User: My target is the ssDNA binding protein Ssb3 from Eurotiales: MSLQTPRILPAHLHAFHPSSGSSSHTVRILGTVSALRGDTATLTCGNNGDVTLILKSDSHLQMGRVVEVVGKVAELEGGQGLGIRVLATTDWGNPADCDYKIYENVVEVTHKLKPIFYDSNE
My starting minibinder is: DEKELLKLEKKVKAKGSIKDALVIVAYEAYLHLGSKKKLKKKFKPYEKDFGVTIDELMKKAEEILNSN

The predicted pose of the binder on its target:
């Protein structure tokens, strides 16, 4: 369910790692594709740092496009920290047409409203 | 549904303000809770802090979704 797929910034990755005890490790993150290297990509998240994406064979990312990535938090090979194993991508277009600050505000507001978004009742 | 949330986000994230972010959050919370009544109850404590009612946010979301 998309409501249990929190929107994050790069600094939030650690909170959704499978070993963190969370039942949810699928996340959503918005950014610009800044590098493509075979089976990986780099997603630049405004002024919030970068995230390494572990791509599927059917991933169709384009350099310079803003994309929203849904994926699972995973450890990168070689002890390089955390990245996201991509499940789905949505092309949002040209960075000049997207105001990343709106995304930052959405993330901030959803975290302030934790009881609505993150307080799951079984 | 989740398709409608994505459509709303795309229309808002082209240009917007903090108030537009609240519209997205309200619609997402509506989908999570499954009921406008539950949403109104849960959001009521926050209306003063944000300076807007949930009814206003939901009306705006529907207006955005119905426009091209």
């Amino acid at each position: 369910m998309s409501l249990q797929t929190p929107r994050i910034l790069p600094a939030h990755l650690h909170a959704f790692h499978p070993s963190s005890g969370s039942s949810s490790h699928t996340v959503r993150i918005l950014g610009t594709v800044s590098a493509l290297r075979g089976d990986t990509a780099t997603l630049t998240c405004g002024n919030n740092g970068d995230v390494t994406l572990i791509l599927k064979s059917d991933s169709h990312l384009q350099m310079g496009r803003v994309v929203e990535v849904v994926g699972k938090v995973a450890e990168l090979e070689g002890g390089q920290g955390l990245g996201i194993r991509v499940l789905a991508t949505t092309d949002w277009g040209n960075p000049a047409d997207c105001d990343y600050k709106i995304y930052e505000n959405v993330v901030e507001v959803t975290h302030k409203l934790k009881p609505i978004f993150y307080d799951s009742n079984e | 549904d989740e398709k409608e949330l994505l459509k709303l986000e795309k229309k808002v994230k082209a240009k917007g303000s903090i108030k537009d972010a609240l519209v997205i959050v309200a619609y997402e919370a509506y989908l999570h809770l499954g009921s406008k009544k539950k949403l109104k109850k849960k959001f009521k404590p926050y209306e003063k802090d944000f300076g807007v009612t949930i009814d206003e946010l939901m009306k705006k979301a529907e207006e955005i979704l119905n426009s091209n």
What is the site like?

Model: It spans the target's N-terminal residues, strand residues including R28 and W92, and a largely helical stretch from K101 to Y118. All structures and binding changes here are computed predictions, unconfirmed by measurement. Each variant is compared with the baseline, the best design so far.

User: Is K10N, in binder helix 1, worth synthesizing if my goal is tighter binding?

Model: The starting design has no reliable pose, so K10's partners are unknown. Probably not; predicted binding looks unchanged. The variant cannot be placed either, and K10 stays.

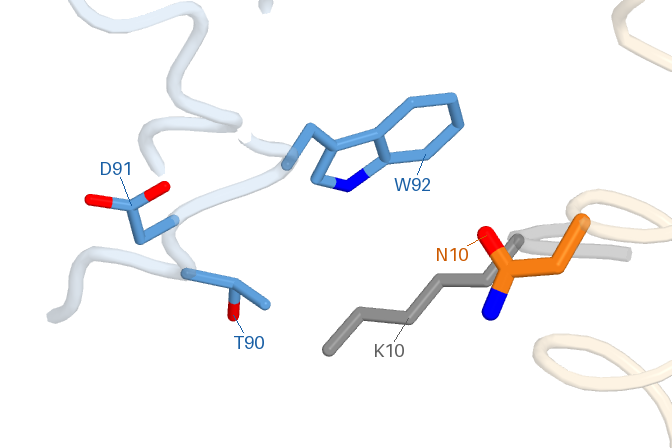
K10N near target T90, D91 and W92, with the old side chain gray, the new one orange and target residues blue. Throughout, dashed lines are the polar contacts of just the one model drawn; only those that persist from model to model count as bonds in the text.

User: Can you tell me whether L31V, in helix 2, improves or worsens binding?

Model: L31's partners are also unknown. The prediction looks neutral. With the pose still unresolved, this says little about valine, and L31 stays.

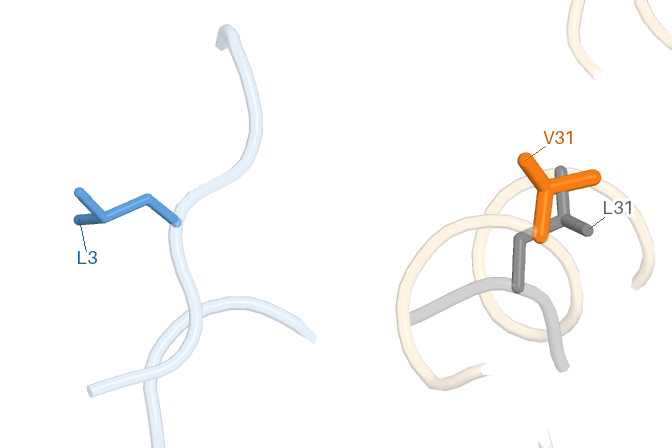
L31V beside target L3.

User: Could H32R, in helix 2, cost the binder some grip?

Model: H32 has no assignable contacts. No, the predicted grip tightens, and this becomes the baseline. R32 hydrogen-bonds to the backbones of target L3, I116 and F117 and rests against Q4, I116 and F117. Arginine's reach and multiple donors probably let it bridge the target's two ends.

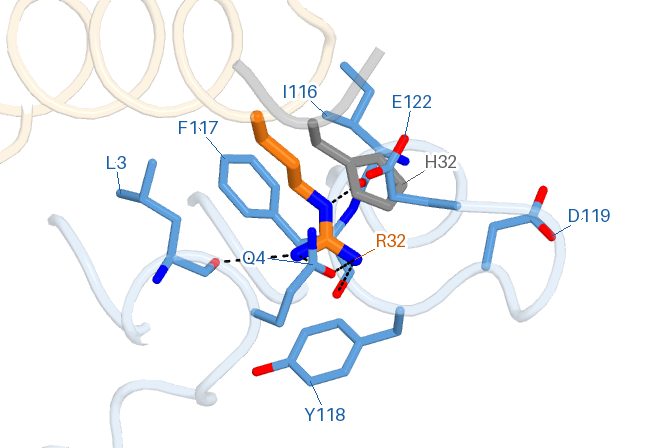
H32R with target L3, Q4, I116 and F117.

User: Is A29G, also in helix 2, worth synthesizing?

Model: A29 lies against target F117. Yes, likely worth it: predicted binding improves, so G29 joins R32 in the baseline. Glycine only grazes target I116 and F117. Binder L6 leaves target T90, but K10 hydrogen-bonds to target W92's backbone, and A14 bonds to target D99 and touches K101. Removing the methyl may let the binder settle differently.

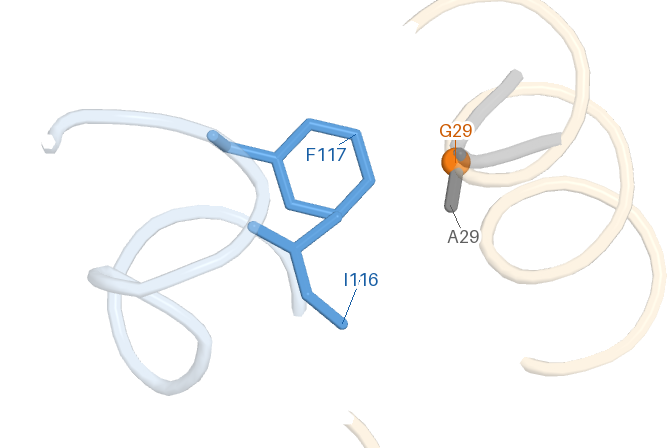
A29G beside target I116 and F117.

User: Does K42W, in helix 3, improve or worsen binding?

Model: K42 leans on target I116. The replacement greatly worsens predicted binding, leaving no dependable pose. A rigid indole may not fit where flexible lysine does.

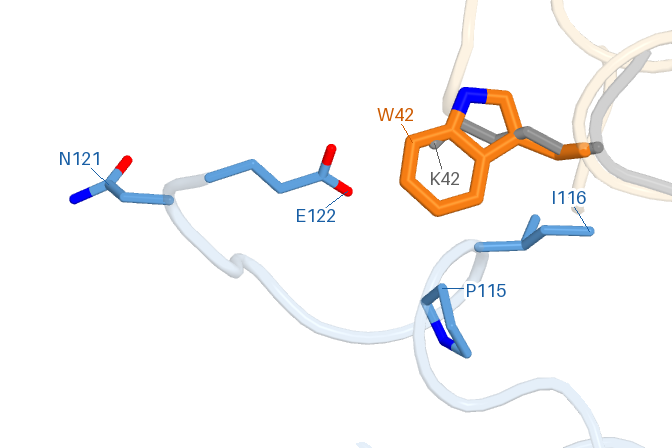
K42W with target P115, I116 and E122.

User: Could V25L, in helix 2, loosen the grip?

Model: V25 nestles among target V106, V109, T110 and F117. Yes, the modelled grip loosens sharply. Leucine loses T110, and the binder's recently gained K10 and A14 contacts disappear. This hydrophobic patch seems sized for the shorter valine.

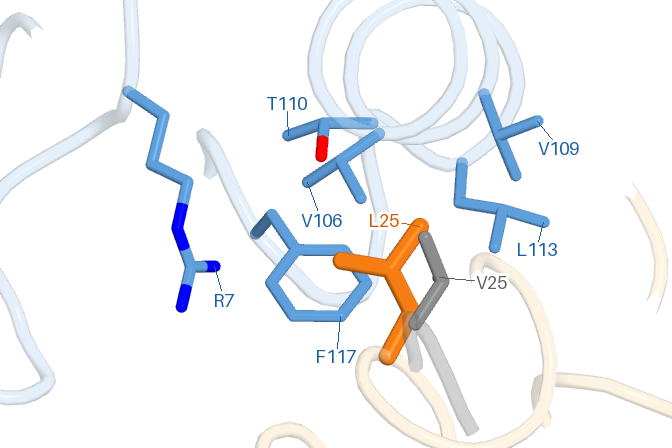
V25L among target V106, V109, T110 and F117.

User: Is L31Y worth making for tighter binding?

Model: L31 touches target L3 in the baseline. No, it is predicted to bind far worse. Tyrosine still meets L3, as binder L5 now does, but those K10 and A14 contacts go. The larger ring may disturb the fit.

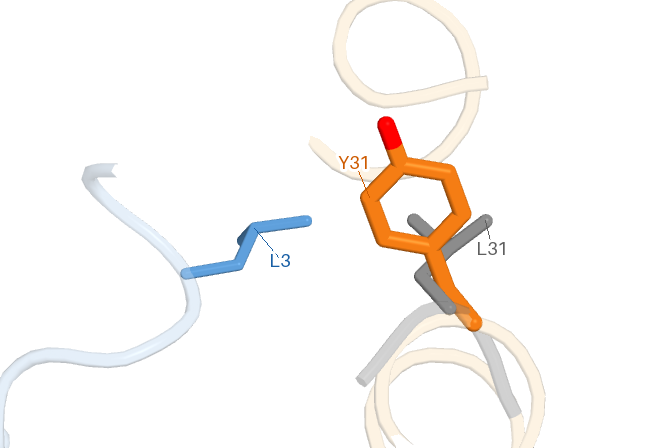
L31Y beside target L3.

User: Can you tell me whether R32L improves or worsens binding?

Model: R32 hydrogen-bonds to target Q4 and the backbones of L3, I116 and F117. Leucine worsens predicted binding greatly. It touches L3, Q4 and F117, but its side chain cannot hydrogen-bond, which likely explains the drop.

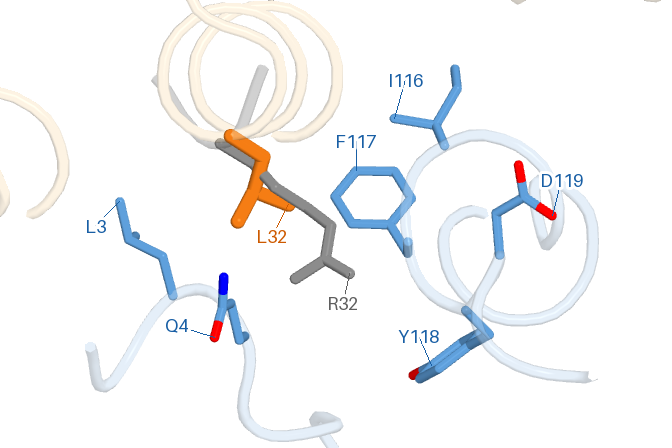
R32L with target L3, Q4, I116 and F117.

User: Could R32Y cost some grip?

Model: It replaces the same bridging arginine. Yes, the predicted grip loosens severely, and no trustworthy pose remains. A hydroxyl on a stiff ring probably cannot reproduce arginine's network.

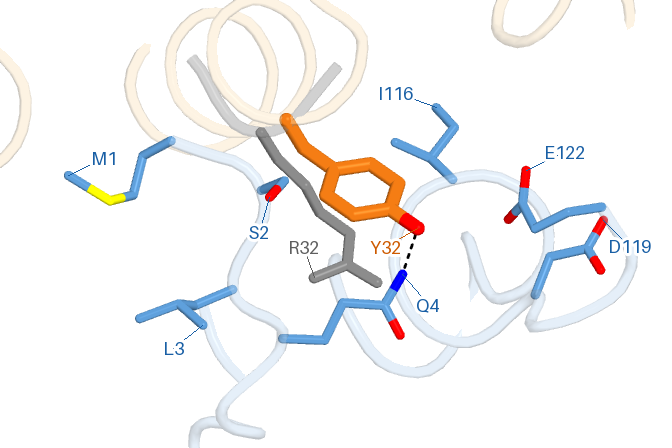
R32Y with target L3, Q4, I116 and D119.

User: Is F43L, in helix 3, worth synthesizing?

Model: F43 sits against target L113 and I116. No, it is expected to bind worse. Leucine only brushes target V109 and L113, and the pose shifts. It may be too short to cover the ring's patch.

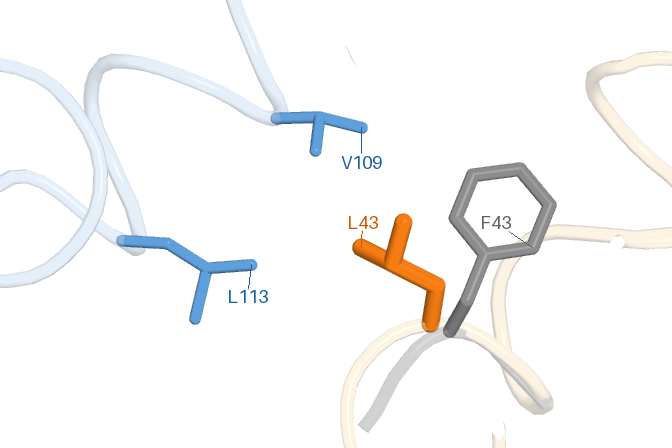
F43L near target V109 and L113, with the old binder laid onto the new pose.

User: Does F43I improve or worsen binding?

Model: Again the ring on target L113 and I116 is replaced. This worsens predicted binding. Isoleucine keeps both partners, but binder E2, K10 and A14 lose hydrogen bonds. Its branched shape may seat differently, though the local contacts do not explain the result.

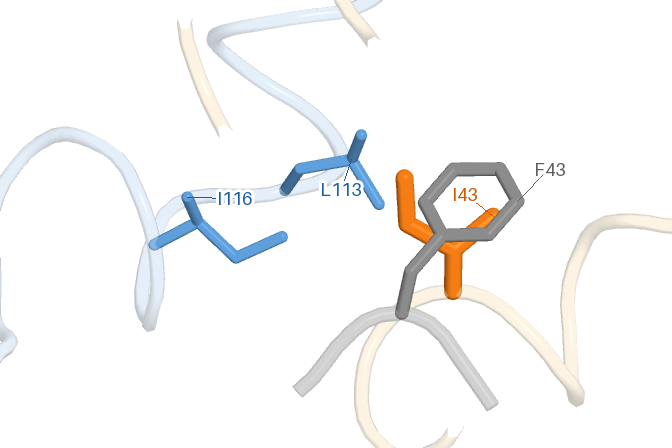
F43I beside target L113 and I116.

User: Could F43Y weaken the grip?

Model: This adds a hydroxyl to that same ring. No, the computed grip stays about as before, and F43 is retained. Tyrosine only skims target L113 and I116, while binder K13 gains contacts with target W92 and D99. The hydrogen bonds lost with isoleucine vanish here too, so ring shape may matter more than they do.

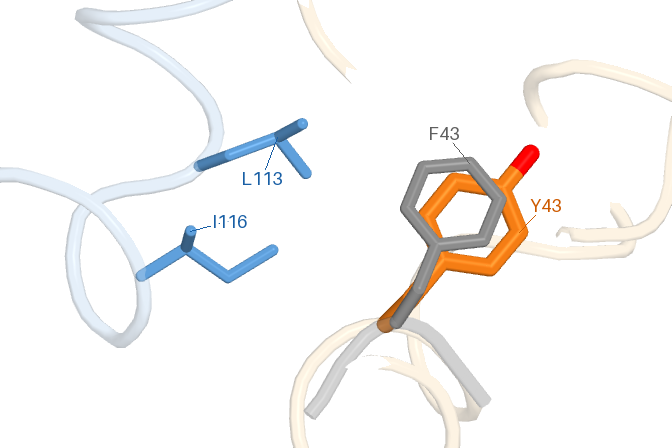
F43Y beside target L113 and I116.

User: Is D20L, in helix 2, worth making?

Model: D20 makes only glancing contact with target I102. No, predicted binding is far worse. Leucine finds no steady partner, and binder K10 and A14 lose contacts, although K42 gains a salt bridge to target E122. The contacts leave so large a drop unexplained.

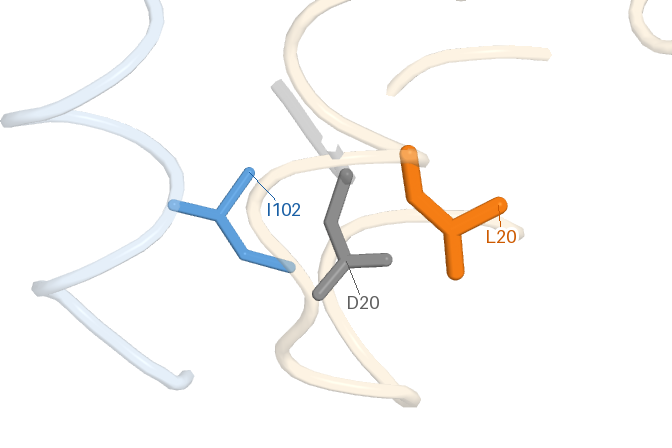
D20L near target I102.

User: Does A21I, in helix 2, help or hurt binding?

Model: A21 tucks against target N105 and V106. It hurts predicted binding badly. Isoleucine keeps only V106, the pose shifts, and binder L6 and E9 leave target W92. The extra bulk probably pushes the binder out of position.

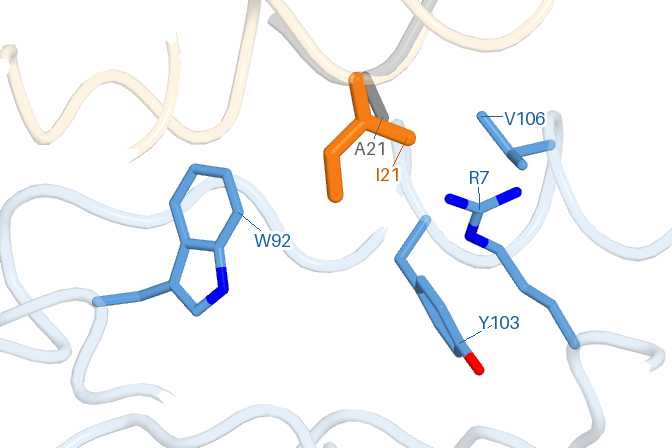
A21I with target W92, Y103 and V106, the old binder superimposed on the new pose.

User: Could E9A, in helix 1, cost some grip?

Model: E9 forms a salt bridge with target R7, touches W92 and lies near the like-charged E68. Yes, the predicted grip loosens. Alanine keeps only W92, so losing the bridge apparently outweighs any relief from repulsion.

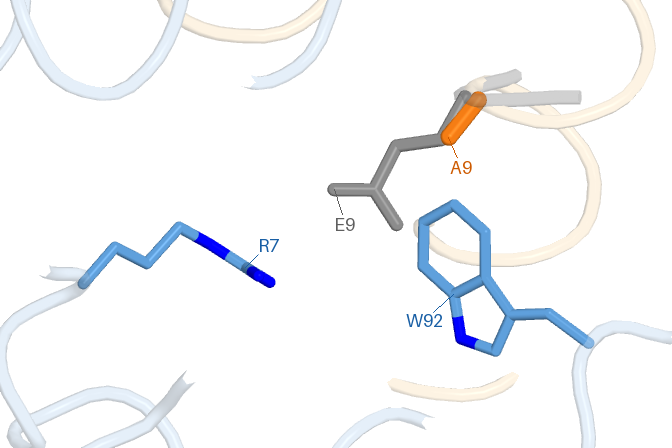
E9A with target R7 and W92.

User: Is F43M worth synthesizing?

Model: F43's partners are still target L113 and I116. No, it is predicted to bind far worse. Methionine retains only I116, and its flexible chain is probably a poor substitute for a broad, flat ring.

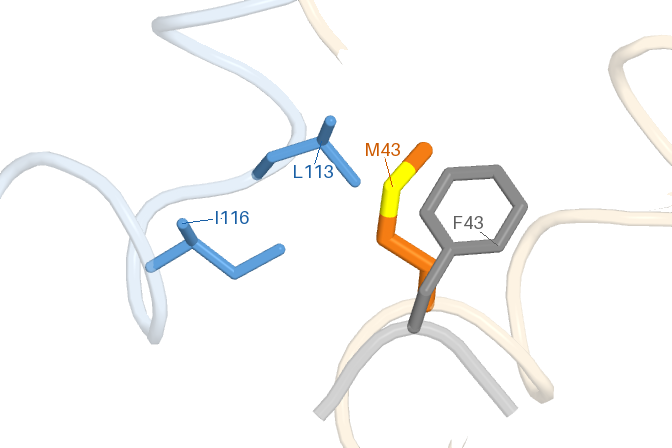
F43M beside target L113 and I116.

User: Can you tell me whether L31I improves or worsens binding?

Model: L31 rests on target L3. The replacement worsens predicted binding greatly, and the binder can no longer be placed reliably. Branching next to the backbone may suit this helical position poorly. Valine branches likewise, but its neutral result comes from a design with no pose to lose.

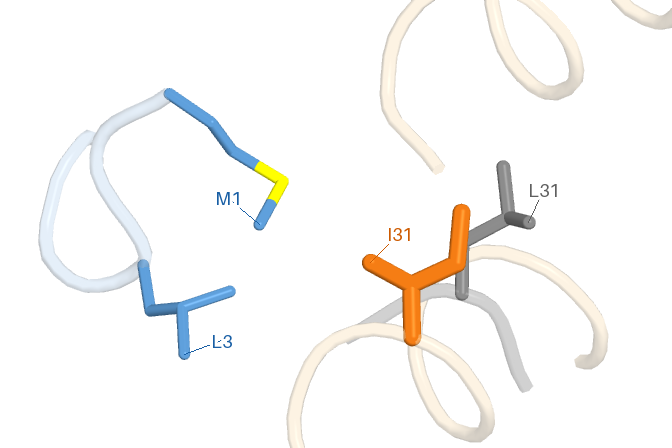
L31I near target M1 and L3.

User: Could E28Q, in helix 2, loosen the grip?

Model: E28 forms salt bridges with target R7 and R28 and touches L3 and F117. Yes, the modelled grip loosens drastically, with no credible pose left. Glutamine is similar in size but neutral, which points to the charge as the important feature.

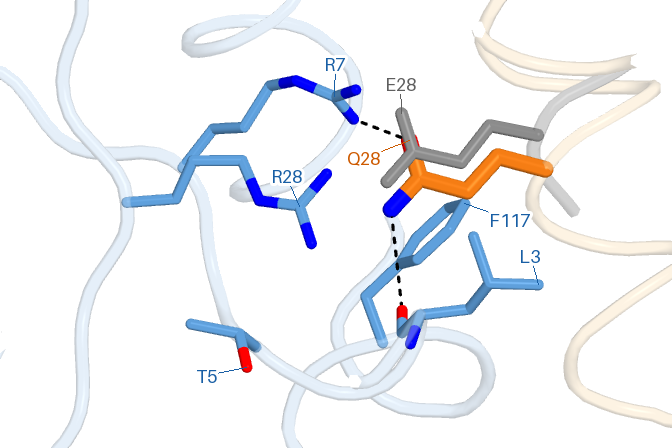
E28Q with target L3, R7, R28 and F117.

User: Is K13Y, in helix 1, worth synthesizing?

Model: K13 scarcely reaches target D97 and D99. Yes, likely worth it: predicted binding is far better, and Y13 enters the baseline. It fits among target L30, W92, C98, I102 and Y103, with a backbone-to-backbone hydrogen bond to D99. Binder I18 gains target K101 and I102, and F50 gains target V109. Filling this largely hydrophobic pocket probably outweighs the lost hydrogen bonds of binder E2, K10 and A14.

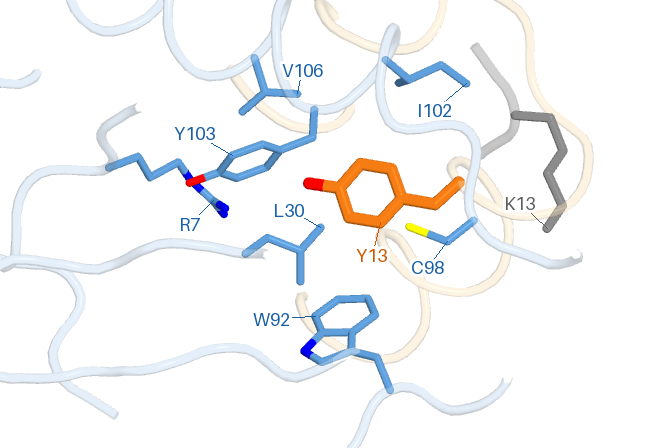
K13Y among target L30, W92, C98, I102 and Y103, with the old binder laid onto the new pose.

User: Which design is best overall?

Model: The one carrying H32R, A29G and K13Y, which has a confidently modelled interface and is predicted to bind far better than the start.
Its sequence is: DEKELLKLEKKVYAKGSIKDALVIVAYEGYLRLGSKKKLKKKFKPYEKDFGVTIDELMKKAEEILNSN

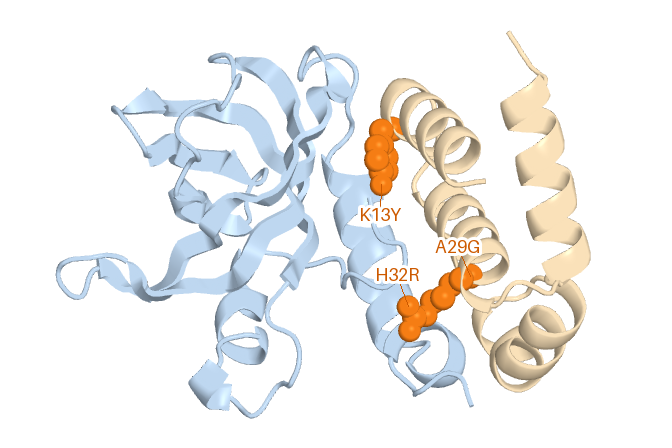
The final complex, with the target pale blue, the binder pale orange and the side chains changed by K13Y, A29G and H32R as orange spheres.

User: What does this target want from a binder?

Model: The predictions favor tyrosine at binder position 13 for the pocket around target W92 and I102, and arginine at 32 to bond with backbone from both ends of the target. They also favor glutamates at 9 and 28, facing target R7 and, for position 28, target R28 as well.

Along the target's hydrophobic stretch from V106 to F117, they favor compact binder residues, A21, V25 and G29, plus phenylalanine or tyrosine at 43. Binder D20, L31 and K42 are best kept. They argue against adding bulk at 21, 25 or 42, neutralizing 9, 28 or 32, and giving up the aromatic ring at 43.